# Design review: a minibinder against Xenopus tropicalis TNFAIP8

Target, tumor necrosis factor alpha-induced protein 8 (TNFAIP8) from Xenopus tropicalis: MATDVFSSKNLAVQAQKKILGKMASSKYIATSLIDDTSGEVLDELYQLTREYTQSKKESEKVIKNLIKTVIKLAVLYRNNQFNEEEIALMEKFKRKVHQLAMTVVSFYQVEYTFDRNVLSKLLNECRELLHQVIQRHLTAKSHGRVNNVFDHFSNCEFLAALYNPFGPFKQHLQRLCEGVNKMLDEDNI

Starting design, a 64-residue minibinder: MIELSKSETEKAIKIYAFWYRKYGDEEKARRALEIFIDGIYGPGSHLRIDVSSIVEEALRELAQ

Co-folded model of the target and the binder:
């Protein structure tokens, strides 16, 4: 129906420039930290959130917060700001995100496997690891951004609506899973 | 030892088969299966099931 011109890739480029001016040392990162495949997944997450919440404002906030969090994490990682313990936490976080991605696709591909509590638990485990990774580096505002994102996506009512085979989100789930599969193929996650 | 129901076993077989068909990678497919089992029964639960029998059945289905 209405055309939405939201572009996660464009927002990510702008957020990256601002964050690099504040957080990065003198090191310059010329390339986009959010690649095309990740941008496509983020756009699908935006459209899904928009359709579910019926709120452009809420949806833009959630996706902007996710983008800012990812970019800040990537900048810290590329600038070697993490100590040995935080590197171990970051590796554990990456493994948990991979588990989440595979589970999202498995629940779509194999009928009757979906379990909202399993997905919600995986998402909350990702949230807890992410809070620990950023604890020394980012502010309470960044912890709030993380909570805003994960409160939305880990909500069992949202997850059940997304995976309802008779609900309005079947095509959104399909496109999300296609994007997640592409990210898995490219070792992005 | 945990014994999966017939329904759970069929789902586990299909999950392994999907990921193996996609990547041709036994480790990725086995990991997806382990994640599914641990989701149902809790962390580490895949260590208490006969994963090999599920993998063998999945490979038989893929050969058809």
């Amino acid at each position: 129906m209405a055309t939405d011109v939201f572009s996660s890739k464009n927002l990510a480029v702008q957020a990256q420039k601002k964050i690099l001016g504040k957080m990065a040392s003198s090191k310059y990162i010329a390339t986009s930290l959010i690649d095309d495949t990740s941008g496509e997944v983020l756009d699908e997450l935006y459209q899904l959130t928009r359709e579910y919440t019926q709120s452009k404002k809420e949806s833009e906030k959630v996706i902007k917060n996710l983008i800012k969090t990812v970019i800040k994490l990537a900048v810290l990682y590329r600038n070697n700001q993490f100590n040995e313990e935080e590197i171990a936490l970051m590796e554990k976080f990456k493994r948990k995100v991979h588990q989440l991605a595979m589970t999202v696709v498995s629940f779509y591909q194999v009928e009757y496997t979906f379990d909202r509590n399993v997905l919600s638990k995986l998402l909350n485990e990702c949230r807890e690891l992410l809070h620990q990774v950023i604890q020394r580096h980012l502010t309470a505002k960044s912890h709030g951004r993380v909570n805003n994102v994960f409160d939305h996506f880990s909500n069992c009512e949202f997850l059940a609506a997304l995976y309802n085979p008779f609900g309005p989100f079947k095509q959104h789930l399909q496109r999300l899973c296609e994007g997640v599969n592409k990210m898995l193929d490219e070792d992005n996650i | 030892m945990i014994e999966l129901s017939k329904s759970e076993t069929e789902k586990a077989i299909k999950i392994y088969a999907f990921w193996y068909r996609k990547y041709g990678d036994e480790e990725k497919a086995r990991r997806a299966l382990e994640i599914f089992i641990d989701g149902i029964y809790g962390p580490g639960s895949h260590l208490r099931i006969d994963v090999s029998s599920i993998v063998e059945e999945a490979l038989r289905e893929l050969a058809q």

The site was mostly helical. One target helix presented Gln99, Met102, Val105, Ser106 and Gln109, then ran into a loop bearing Val110, Tyr112 and Thr113. A helix near the target's C-terminus added Asn181, Leu184 and Asp185. The starting binder lay across this surface with its first helix, from Lys11 to Tyr23, while its second helix contributed Ile35 and Phe36.

All structures and binding changes described here were computed, not measured. Each variant was made from the working design, meaning the best one up to that point, and was compared with it. Mutations always refer to the binder.

## The first helix at target Gln109 and Val110

The short version for K14W+F18S: much worse predicted binding. In the starting design, binder Lys14 rested against target Val110, and Phe18 covered target Val105 and Gln109. The variant could not be placed on the target with confidence, so there were no new contacts to interpret. Added bulk at position 14, loss of the ring at position 18, or both could have been responsible.

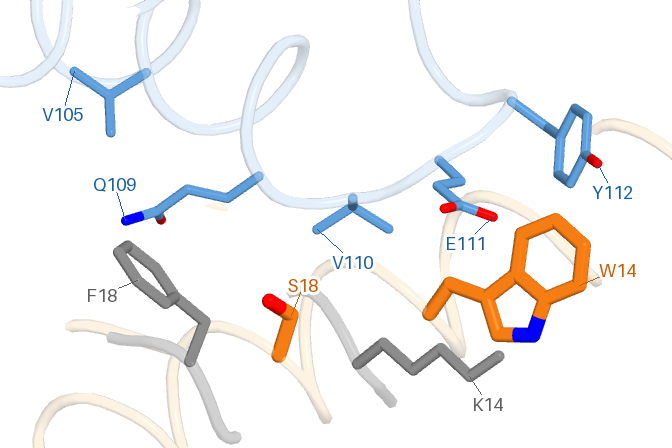
K14W+F18S is shown near target Val105, Gln109, Val110 and Tyr112, with old side chains in gray, new ones in orange and target residues in blue. Only one of the repeated predictions is pictured each time, with dashes for its possible hydrogen bonds; a bond that most other predictions lack is treated as absent in the text.

## The second helix at target Thr113

As far as binding the target went, F36L was predicted to be strongly detrimental. Binder Phe36 had leaned on target Thr113, whereas the leucine met target Phe107. Elsewhere, binder Lys11 and Tyr23 lost their packing against target Tyr112 and Asp185, respectively, although Ile15 and Ile35 picked up contacts. The spread of these changes suggested that leucine, though still hydrophobic, seated the binder less favorably. The starting design stayed in place.

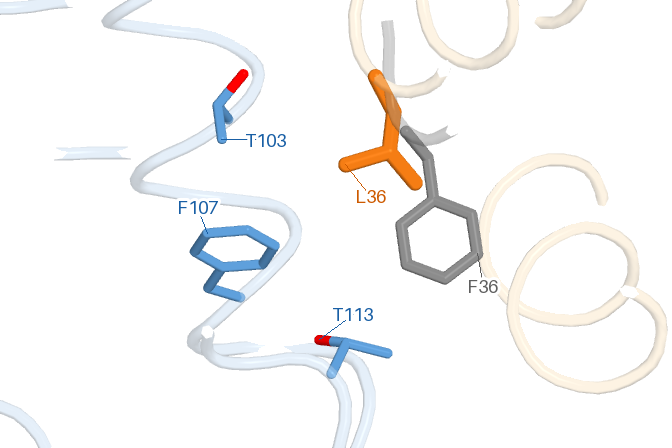
F36L is shown with target Thr103, Phe107 and Thr113.

## The aromatic face of the first helix

Variant F18Y gave a predicted gain in affinity. The tyrosine kept the phenylalanine's packing against target Val105 and Gln109 and added a hydrogen bond to target Asn181. Tyrosine probably suited this spot because its ring could cover the nonpolar surface while its hydroxyl reached a polar neighbor. F18Y was carried forward into the working design.

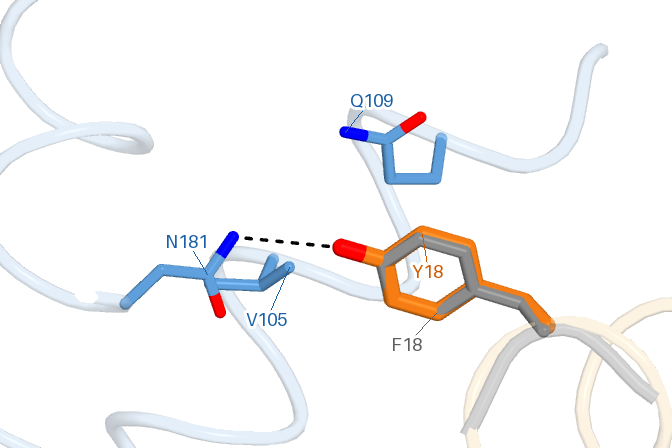
F18Y is shown with target Val105, Gln109 and Asn181.

Had W19V gone ahead, the working design would have been the better binder by far, according to the prediction. Binder Trp19 lay against target Met102, Val105 and Leu184 and formed a hydrogen bond with target Ser106. With valine, no reliable bound arrangement emerged. A small branched side chain can neither span that hydrophobic patch nor donate the indole's hydrogen bond, which plausibly explained the loss.

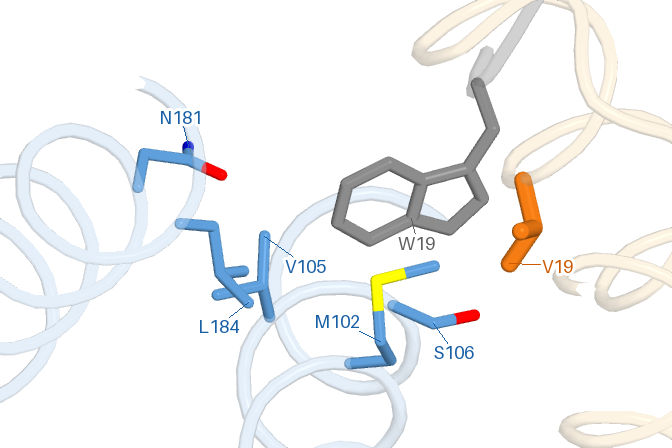
W19V is shown among target Met102, Val105, Ser106, Asn181 and Leu184.

The short version for Y23W+I49V: no predicted change in binding. Like the tyrosine before it, binder Trp23 hydrogen-bonded to target Asp185, but its packing moved from that residue to target Met102. Binder Ile35 lost its own contact with Met102, so one contact may simply have replaced another, and Lys11 gained contact with target Val110. Position 49, in a binder loop, made no lasting target contact as either isoleucine or valine. Neither mutation was kept.

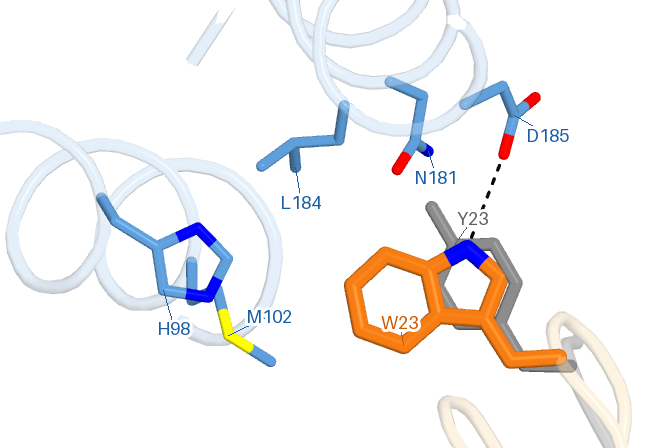
Y23W is shown with target His98, Met102, Leu184 and Asp185.

For binding to the target, Y18N was predicted to be very harmful. Asparagine hydrogen-bonded to target Gln109 and lay against Gln109 and Val110, but gave up the tyrosine's contacts with Val105 and Asn181. Along the helix, binder Lys14, Ile15 and Lys22 lost their packing with target Val110, Ser106 and Asn181, respectively. New contacts from binder Ile15 and Tyr23 apparently did not make up for this wider disturbance, and Tyr18 was retained.

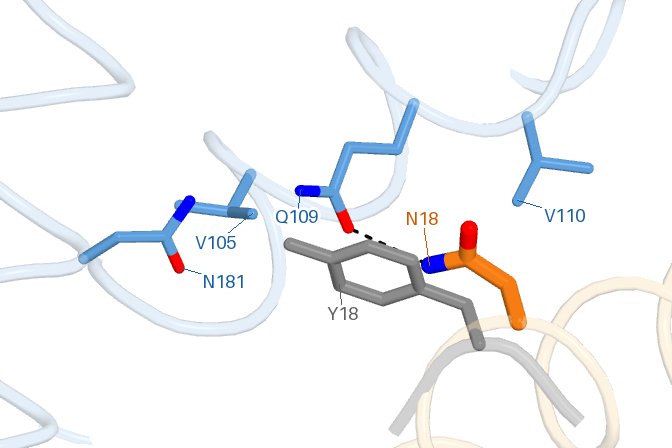
Y18N is shown with target Val105, Gln109, Val110 and Asn181.

## The second helix and the loop after it

Variant R31Y brought a gain in predicted affinity. Binder Arg31 had only grazed target Gln99, while the tyrosine settled against His98, Gln99 and Met102 and hydrogen-bonded to Gln99. A rigid ring with a polar tip seemed to fit this mixed surface better than a flexible, charged side chain. R31Y joined F18Y in the working design.

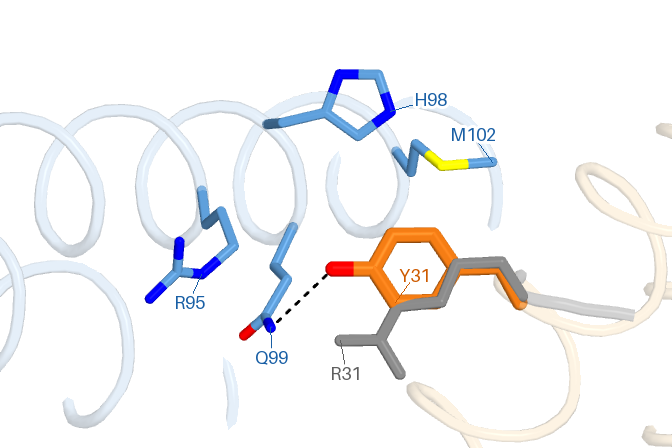
R31Y is shown with target Arg95, His98, Gln99 and Met102.

With P43D, the working design was expected to be matched as a binder. The proline, in a binder loop, had made only glancing contact with target Lys121. Aspartate formed a salt bridge with that lysine but also came close to the negatively charged target Glu125, and binder Ile15 lost contact with target Ser106. Attraction and repulsion may have roughly cancelled. The working design was unchanged.

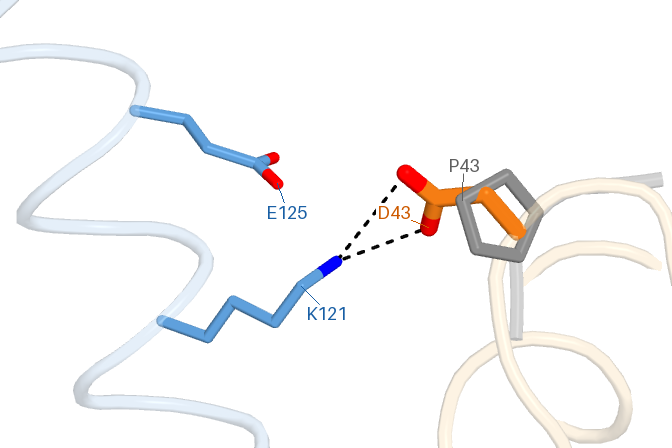
P43D is shown with target Lys121 and Glu125.

In short, Y31L made little difference to predicted binding. Leucine still lay against target Gln99 and Met102, though it lacked the tyrosine's contact with His98 and its hydrogen bond. Binder Tyr23 gained contacts with target Leu184 and the Asp185 backbone, while Ile15 came away from target Ser106. The tie suggested that an uncharged side chain able to pack at position 31 mattered more than the hydrogen bond. Tyr31 stayed.

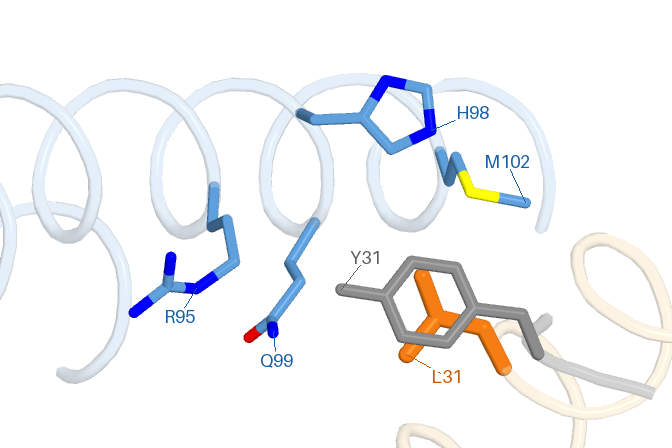
Y31L is shown with target Arg95, His98, Gln99 and Met102.

Variant F36V+P43D led to a predicted affinity gain. Where binder Phe36 had touched target Thr113, valine sat against Met102 and Ser106 on the target helix. Binder Asp43 formed a salt bridge, this time with target Lys96. Binder Tyr23 and Ala32 both reached target Met102, and Ile35 gained a backbone hydrogen bond with target Gln99. In exchange, Tyr23 lost its hydrogen bond to target Asp185, and Tyr31 lost its hold on Gln99.

Because P43D alone had been neutral in the same working design, the gain appeared to need F36V, although valine was never tried alone and the new salt bridge may have helped. Compact valine perhaps let the second helix settle in a way that phenylalanine and the longer leucine did not. Both mutations were carried forward.

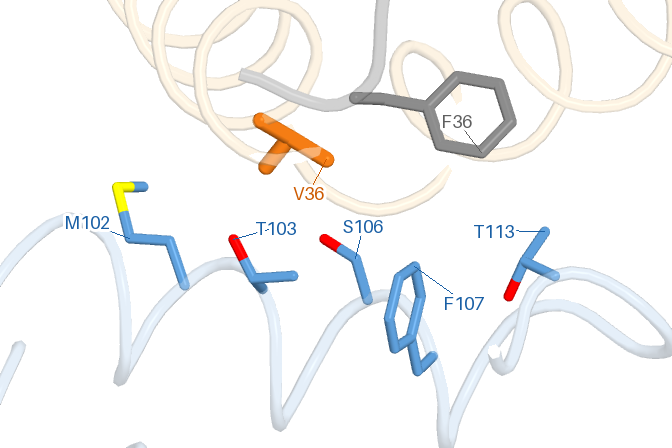
F36V is shown with target Met102, Thr103, Ser106, Phe107 and Thr113.

## The margins near target Val110 and Leu122

Had K14G+G39A gone ahead, it would have about equalled the working design in predicted binding. Glycine at binder position 14 kept only a trace of the lysine's contact with target Val110. Alanine at position 39 fitted against target Gln99, Thr103 and Leu122, in a region that glycine had merely skimmed. A loss at one position may have offset a gain at the other, or both may have mattered little. Neither was adopted.

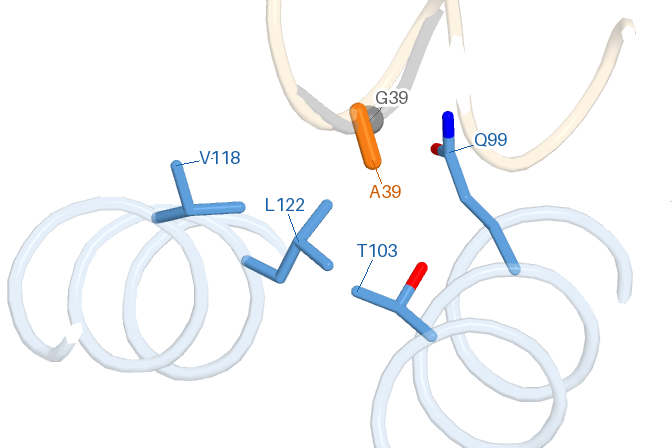
G39A is shown with target Gln99, Thr103, Val118 and Leu122.

The short version for D38L+G39Q: predicted to bind far more weakly. Binder Asp38 had brushed target Gln99, and the leucine found no steady partner. Glutamine at position 39 pressed against target Val118 and Leu122, which glycine had hardly reached. Binder Tyr31 and Val36 gained packing, but Ile15, Lys22 and Tyr23 lost theirs with target Ser106, Asn181 and Met102, respectively. The long glutamine might have levered the first helix away, though its effect could not be separated from that of D38L. Both mutations were dropped.

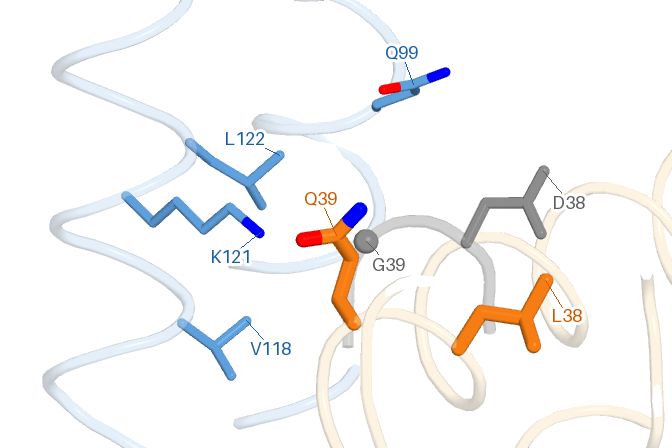
D38L+G39Q is shown with target Gln99, Val118, Lys121 and Leu122.

## The first helix along target Val105 to Thr113

Variant Y18T came out at parity in predicted affinity. Threonine touched and hydrogen-bonded to target Gln109, without the tyrosine's reach to Val105 and Asn181. Binder Trp19, Lys22 and Tyr23 also shed some packing. The contacts did not explain why this was tolerated when Y18N had been so costly, but the intervening mutations in the second helix and loop may have reduced the binder's reliance on position 18. The working design kept its tyrosine.

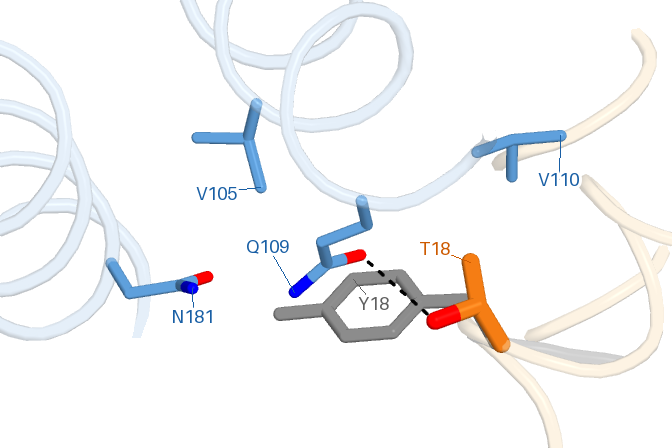
Y18T is shown with target Val105, Gln109, Val110 and Asn181.

As far as predicted binding went, K11S was neutral. Binder Lys11 had lain along target Tyr112 and Thr113 and hydrogen-bonded to the Tyr112 backbone. Serine instead bonded to Thr113 and touched Val110 and Phe114, and binder Glu8 and Ile40 also reached target Phe114. Binder Trp19, Lys22 and Tyr23 each lost some packing. The target loop seemed to accept a different set of contacts at no net cost, and the mutation was not taken up.

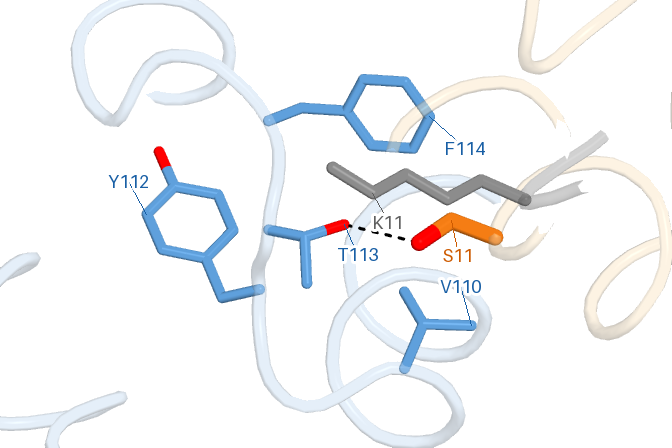
K11S is shown with target Val110, Tyr112, Thr113 and Phe114.

Variant I15T left predicted affinity about level. Binder Ile15 had rested on target Ser106 and Val110, whereas the smaller, more polar threonine only skimmed those residues and Thr113. Binder Trp19 lost contact with target Leu184, and Lys22 with target Asn181. No new packing accounted for the tie, so these contacts probably contributed little in this setting. Ile15 remained.

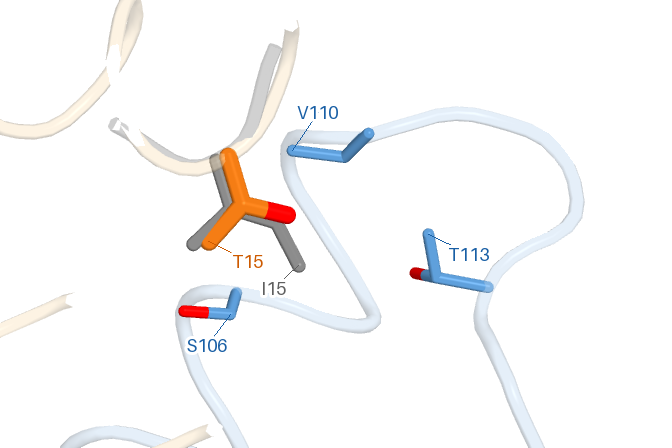
I15T is shown with target Ser106, Val110 and Thr113.

Had Y18S gone ahead, the working design would likely have been matched as a binder, on the computed ranking. Like threonine, serine traded the tyrosine's contacts with target Val105 and Asn181 for a hydrogen bond to Gln109. Binder Lys22 gained a hydrogen bond to target Asn181, and Ile15 shifted from target Val110 to Thr113. Binder Lys11 lost its bond to the target Tyr112 backbone, and Trp19 its contact with target Leu184. Serine had also been part of K14W+F18S, but the different background meant that the earlier loss could not be pinned on K14W. Y18S was not kept.

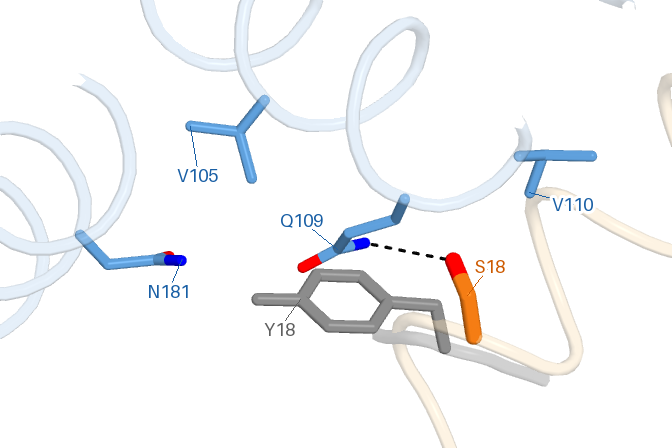
Y18S is shown with target Val105, Gln109, Val110 and Asn181.

## The whole interface

The best design overall carried F18Y+R31Y+F36V+P43D. It was predicted to bind far better than the start, and its interface was modelled with confidence.

Final design: MIELSKSETEKAIKIYAYWYRKYGDEEKARYALEIVIDGIYGDGSHLRIDVSSIVEEALRELAQ

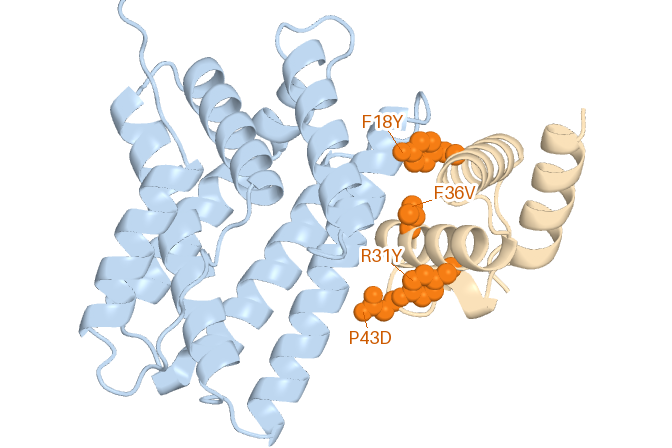
The final complex is shown with the target in pale blue, the binder in pale orange and the side chains that differ from the start as orange spheres.

The predictions favored a binder built around Trp19, whose indole covered target Met102, Val105 and Leu184 and hydrogen-bonded to Ser106. Beside it, tyrosine was preferred to phenylalanine at position 18, although threonine and serine did about as well in the final background. On the second helix, the predictions favored compact Val36 against target Met102 and Ser106, with binder Ala32 and Ile35 also on Met102. Position 31 did better with tyrosine than arginine, and leucine served similarly, even though Tyr31 held no steady contact in the final model.

At the edges, binder Lys22 and Asp43 paired with target Asp185 and Lys96, but adding Asp43 alone brought no predicted benefit. Binder positions 11 and 15 tolerated small polar side chains. The changes to avoid, in the backgrounds where they were modelled, were valine at 19, leucine at 36, asparagine at 18, and the pairs K14W+F18S and D38L+G39Q.